Q: The target is the repressor protein of phage PhiH1, from Halobacterium. Its sequence is: MVRKQAAWMRALDERILEHLHEAGESNPVLMEDNPQFDEMGVSRGQIRERCIQLADAGLIATTGKNWFDVTTWGQQYLDGEIDARHQPRPRPGRVL

The starting design is a 64-residue minibinder: MNRYERRILAYARRHARTPRLRRMLTAVIRRLSREIERAGLAGSPAAWGRLHRLIAKVIEADEQ

Computed backbone of the complex, before any changes:
Amino acid sequence: MVRKQAAWMRALDERILEHLHEAGESNPVLMEDNPQFDEMGVSRGQIRERCIQLADAGLIATTGKNWFDVTTWGQQYLDGEIDARHQPRPRPGRVL
Amino acid sequence: MNRYERRILAYARRHARTPRLRRMLTAVIRRLSREIERAGLAGSPAAWGRLHRLIAKVIEADEQ
Repeated sequence: MVRKQAAWMRALDERILEHLHEAGESNPVLMEDNPQFDEMGVSRGQIRERCIQLADAGLIATTGKNWFDVTTWGQQYLDGEIDARHQPRPRPGRVL
Repeated sequence: MNRYERRILAYARRHARTPRLRRMLTAVIRRLSREIERAGLAGSPAAWGRLHRLIAKVIEADEQ
């Protein structure tokens, strides 16, 4: 799969999307403890900041306080089916 | 379900402040318990201890 990454996206964002796709709903504390994220040296705060940006972009959605899951758009991004560089950012919960 | 998983589930049910958090933690505990078992660590107190502490950290962070 070749992803069409937007300029605002960081490597951490890709790891968050992959984690949510593979593990389902999760939160920054669980991610911080995961070896993939630990190897990056990121804190739960940094992860949460990126989760907020990903949610603003519509690639993930909040499912509770500090809980997130990947959206259909996020799954399509991971599969290379959309171009995050040129798409309008939908507001969370309004795409339906 | 082994006694370690049952104990961690009981801990989460007792300490999660909302039904939503309790539901989410139940799902996480079950998933990570299966991973412990698949790794051949079901009899390892250290592996279950790490899971228990992780769940406590999630609860603590959620209370803030």

Where does it sit on the target?

A: Its second and third helices cover a hydrophobic patch formed by target V29, L30 and W67, bordered by the charged E25, D33 and K65. All structures and effects on binding described here are computed estimates, not measurements.

Q: Each trial is compared with the best design so far, the reference. Binder L54, in helix 3, rests against target L30 and D33. After L54→H, does the binder bind more or less avidly?

A: Far less avidly, the prediction suggests. No reliable pose emerges, so the new contacts are unknown. A polar ring probably suits target L30 poorly.

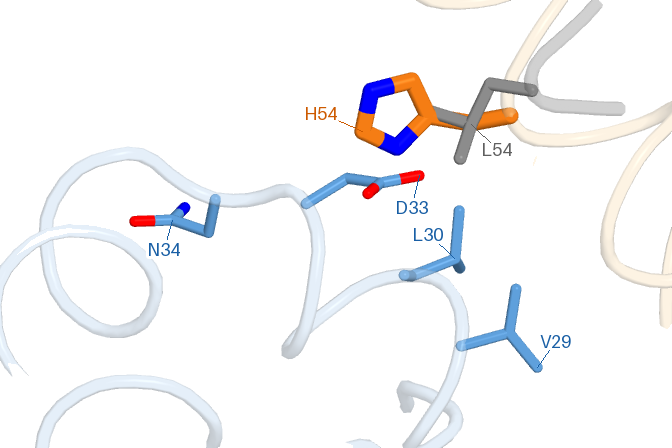
L54→H, with the old side chain in gray, the new one in orange, and target V29, L30, D33 and N34 in blue. Here and below, any dashes link polar atoms that lie close in one sampled model; the text counts only contacts that most of the models share.

Q: If we swap in L54→F at that same contact, does the binder hold on any differently?

A: Yes, it is predicted to hold less well. The binder sits differently, and F54 finds no lasting contact. Being hydrophobic is apparently not enough here.

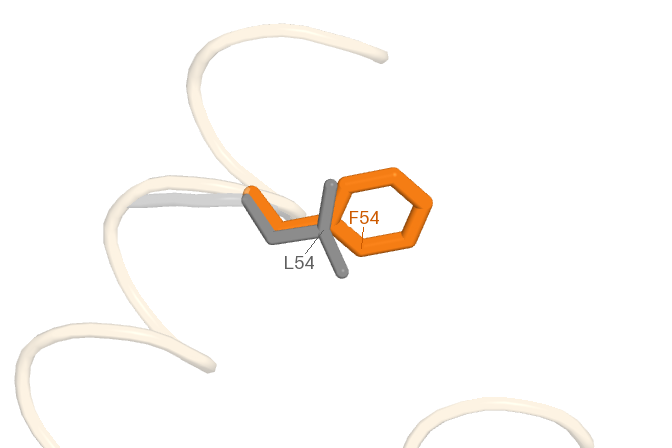
L54→F, with the old binder laid onto the new pose.

Q: Binder K57, in helix 3, forms a salt bridge with target D33. Does K57→Y strengthen or weaken the complex?

A: It greatly weakens the modelled complex, leaving the binder's placement uncertain. Tyrosine cannot form that salt bridge, though its bulky ring could also be the problem.

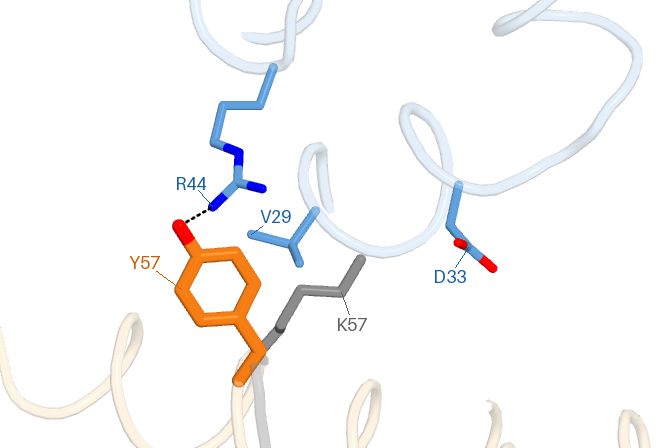
K57→Y, with target V29, D33 and R44.

Q: Binder V28, in helix 2, nestles against target L30 and W67. Does V28→M retain, exceed or fall short of the reference's binding?

A: Its predicted binding falls far short, with no dependable pose. The longer side chain may not fit where valine does.

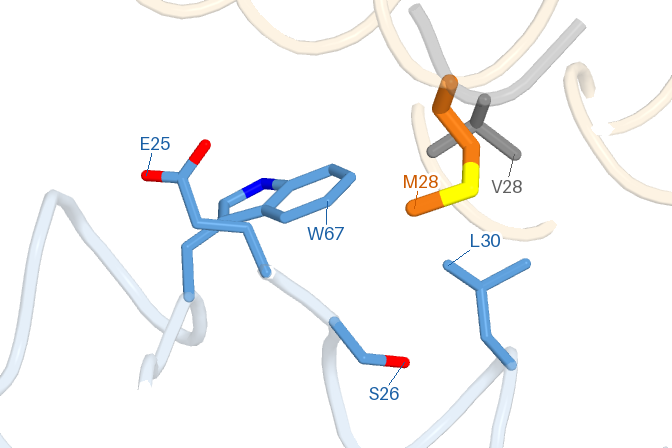
V28→M, with target E25, S26, L30 and W67.

Q: Does V28→F, replacing the same valine, make the association less stable?

A: Yes, the computed association is much less stable. Again the binder cannot be placed with confidence. Both substitutions suggest there is little spare room beside target L30 and W67.

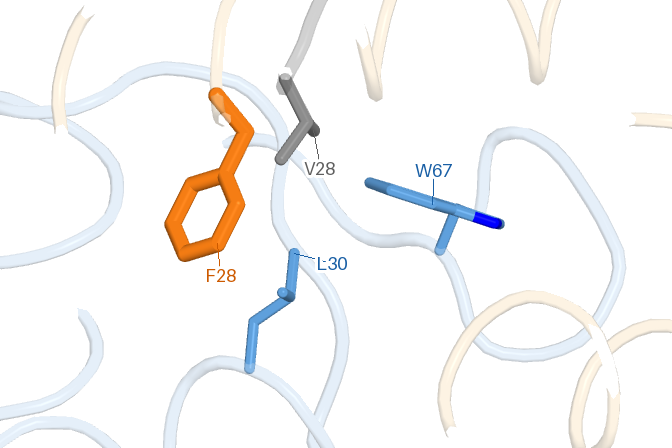
V28→F, with target L30 and W67.

Q: Binder Q64, at the C-terminus, only grazes target K65. Good or bad for binding: Q64→R?

A: Neither, by prediction, so Q64 stays. R64 makes a backbone hydrogen bond with target K65, but such a bond need not depend on arginine.

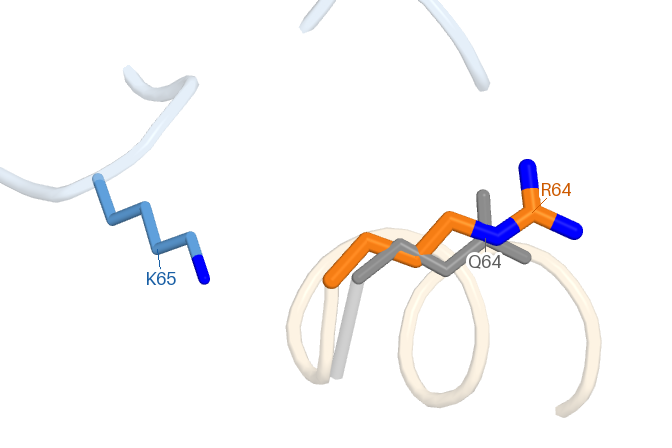
Q64→R, with target K65.

Q: Binder E63, ending helix 3, also just brushes target K65. After E63→D, is binding more or less avid?

A: Apparently neither; predicted binding looks unchanged, and E63 stays. Aspartate keeps the charge and the same faint contact, so length probably matters little here.

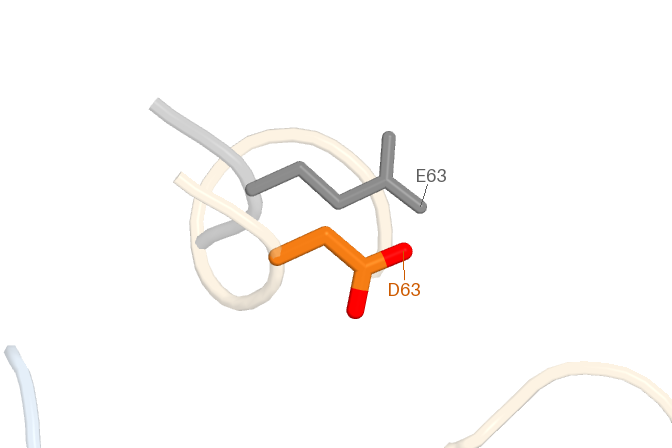
Close-up of E63→D on the binder.

Q: Binder T18 lies in a loop, with no consistent target contact. With T18→S, does the binder hold on any differently?

A: Not really; the modelled hold is about the same. Serine does not engage the target either, so the missing methyl group seems unimportant. The starting design remains the reference.

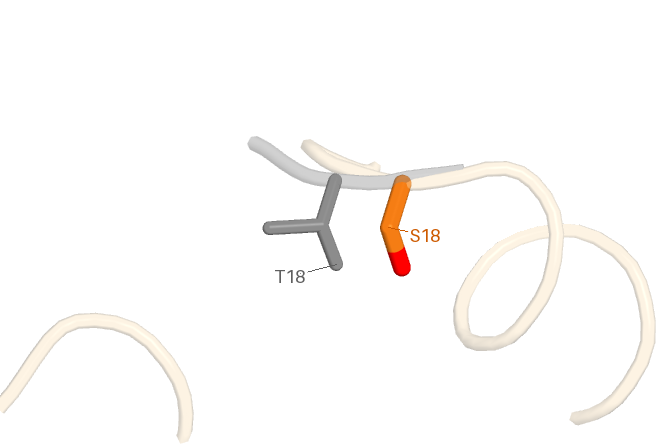
Close-up of T18→S on the binder.

Q: Binder M24, in helix 2, lies against target E25 and W67. Does M24→R strengthen or weaken the complex?

A: It strengthens the predicted complex, and this variant becomes the reference. R24 keeps both packing contacts, adding a salt bridge to target E25 and a hydrogen bond to the backbone of target T63. Binder R20 loses its own bond to that backbone. Arginine's long stem likely stands in for methionine while its charged tip reaches polar partners.

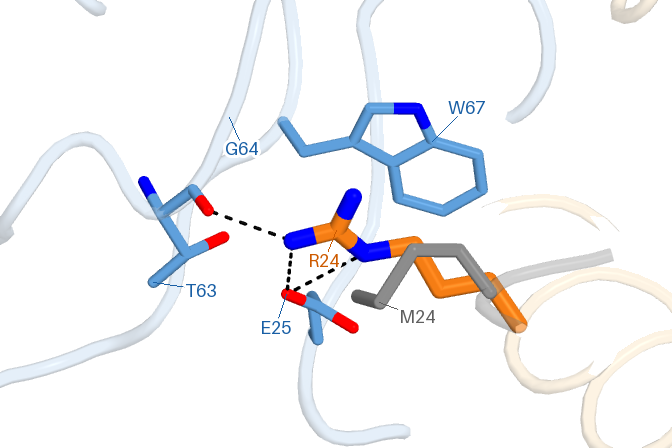
M24→R, with target E25, T63, G64 and W67.

Q: In this reference, binder D62 in helix 3 only skims target K65 and W67. Good or bad for binding: D62→E?

A: Good, according to the prediction, so the reference now carries M24→R/D62→E. E62 makes a backbone hydrogen bond with target K65 and a hydrogen bond to target W67. The extra methylene may help the carboxylate reach the indole NH.

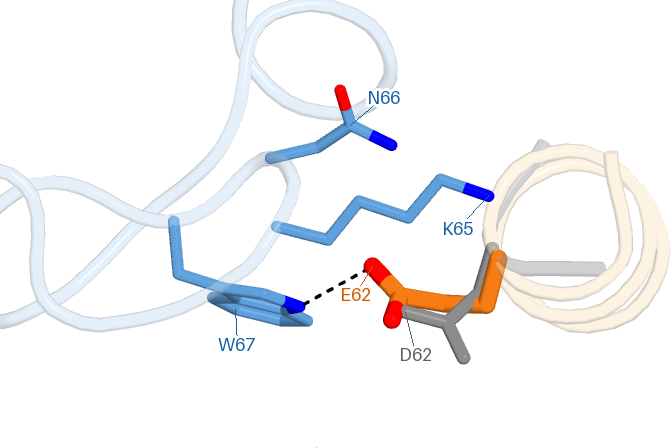
D62→E, with target K65, N66 and W67.

Q: Binder L54 still rests on target L30 and D33. Does L54→M retain, exceed or fall short of the reference's binding?

A: It is expected to fall short. M54 touches the same residues, and binder K57 even regains a salt bridge to target D33 that the reference lacks. These contacts do not explain the loss; leucine's branched shape may simply fit better.

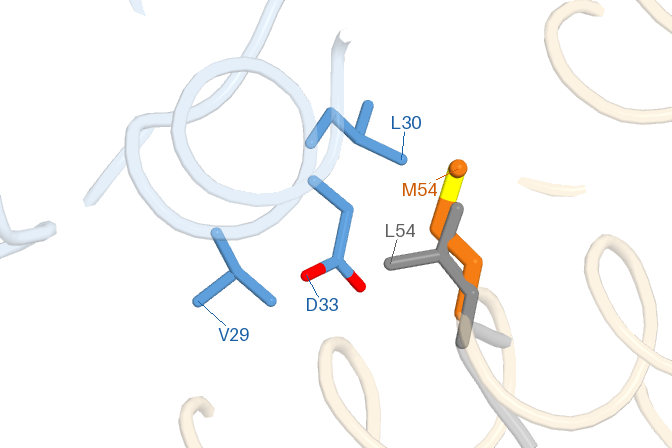
L54→M, with target V29, L30 and D33.

Q: Binder V58, in helix 3, is tucked against target V29, L30 and W67. Does V58→F make the association less stable?

A: Yes, far less stable in the model. The binder adopts another pose, in which F58 has no persistent contact. The ring is probably too large for the space valine fills.

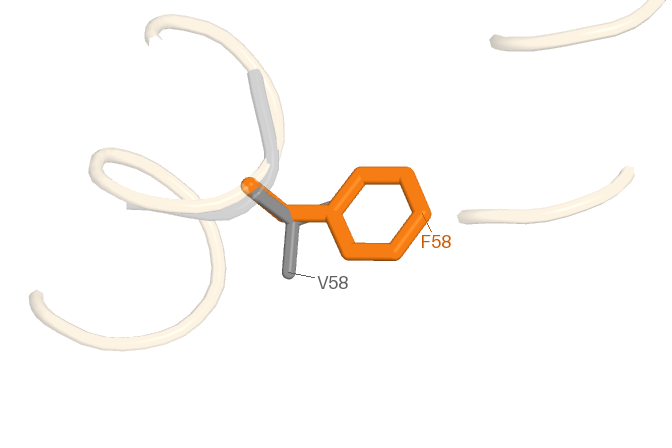
V58→F, with the old binder laid onto the new pose.

Q: In the current reference, binder K57 has only glancing contact with target V29 and R44. After K57→Y on this background, is binding more or less avid?

A: Much less avid, by prediction. Y57 merely brushes target V29, and the contacts offer no clear cause. This reference has no salt bridge there to lose, so that bond alone cannot explain both tyrosine results.

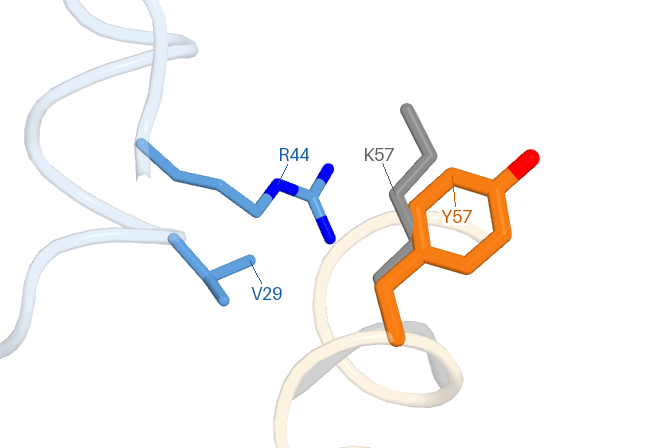
K57→Y, with target V29 and R44.

Q: Binder R20, in helix 2, now lacks a regular partner on the target. If we swap in R20→E, does the binder hold on any differently?

A: Yes, it is predicted to hold on better, and the substitution joins the reference. E20 has no regular partner either, so direct contacts do not account for the gain. An acidic residue might stabilize the start of this arginine-rich helix, but that is conjecture.

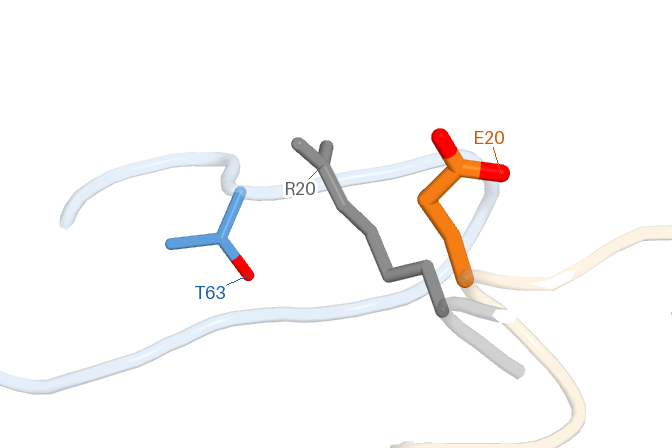
R20→E, with target T63.

Q: Binder E62 has its backbone hydrogen bond with target K65 and its bond to target W67. Does going back, with E62→D, strengthen or weaken the complex?

A: Neither, as computed, and E62 stays. D62 keeps the backbone bond but loses the one to W67. That bond therefore seems dispensable on this background, which casts doubt on it as the whole reason for the earlier gain.

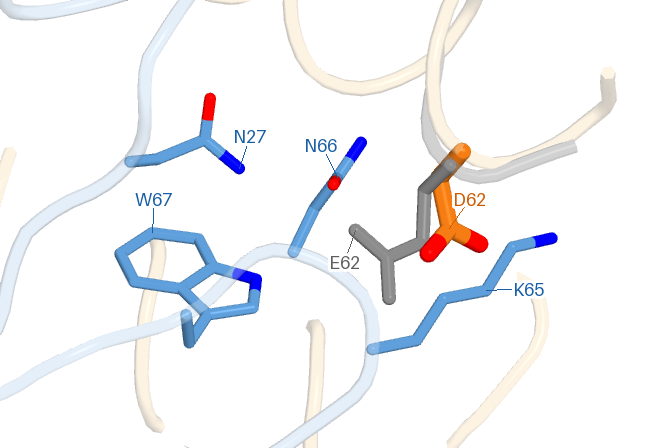
E62→D, with target N27, K65, N66 and W67.

Q: Binder R24 lies against target E25 and W67, pairs with the charge of E25 and bonds to the backbone of target T63. Good or bad for binding: R24→T?

A: Bad, in the prediction, so R24 stays. Threonine keeps only the contact with W67. Binder R31 gains a hydrogen bond to the backbone of target A23, but this apparently cannot make up for arginine's lost reach and charge.

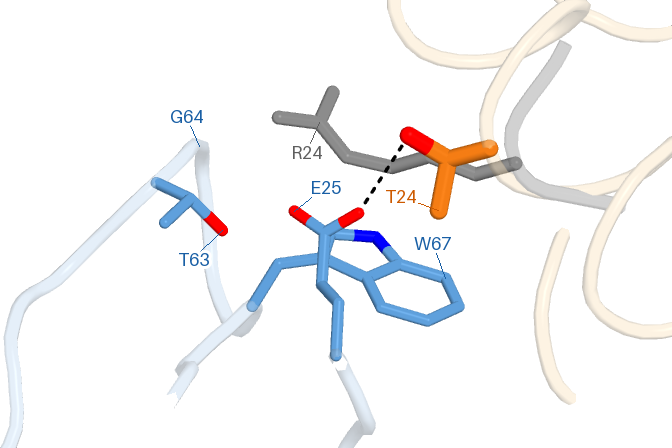
R24→T, with target E25, T63, G64 and W67.

Q: Which design is best overall?

A: The one carrying R20→E/M24→R/D62→E. It is predicted to bind far better than the start, with a confidently modelled interface. Its sequence is: MNRYERRILAYARRHARTPELRRRLTAVIRRLSREIERAGLAGSPAAWGRLHRLIAKVIEAEEQ

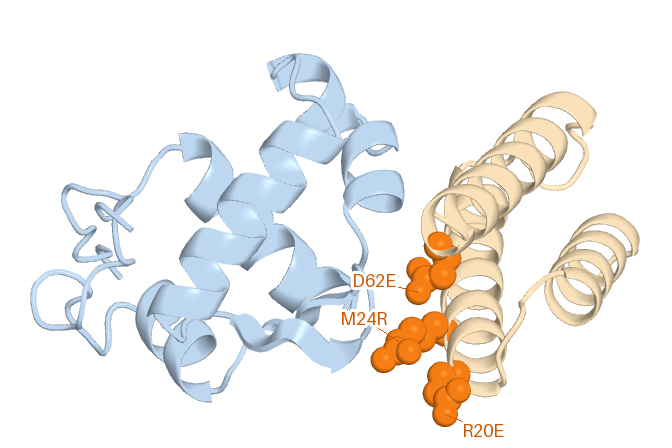
The whole final complex, with the target in pale blue, the binder in pale orange and the side chains of R20→E/M24→R/D62→E as orange spheres.

Q: What does this target want from a binder?

A: The predictions favor branched aliphatic side chains over target V29, L30 and W67: valine at binder positions 28 and 58, and leucine at 54. Binder L21 and R31 add packing against target W67 and A23 respectively, though no trial varies them.

Beside that patch, they favor arginine at binder position 24, long enough to lie on target W67 while bonding to E25 and the T63 backbone. Glutamate at binder position 62 does better than aspartate on one background and about as well on another. Glutamate is also preferred to arginine at 20, for unclear reasons, while the substitutions at 18, 63 and 64 make little difference.

They argue against enlarging binder V28 or V58, replacing L54 with histidine, phenylalanine or methionine, exchanging K57 for tyrosine, or shortening R24 to threonine.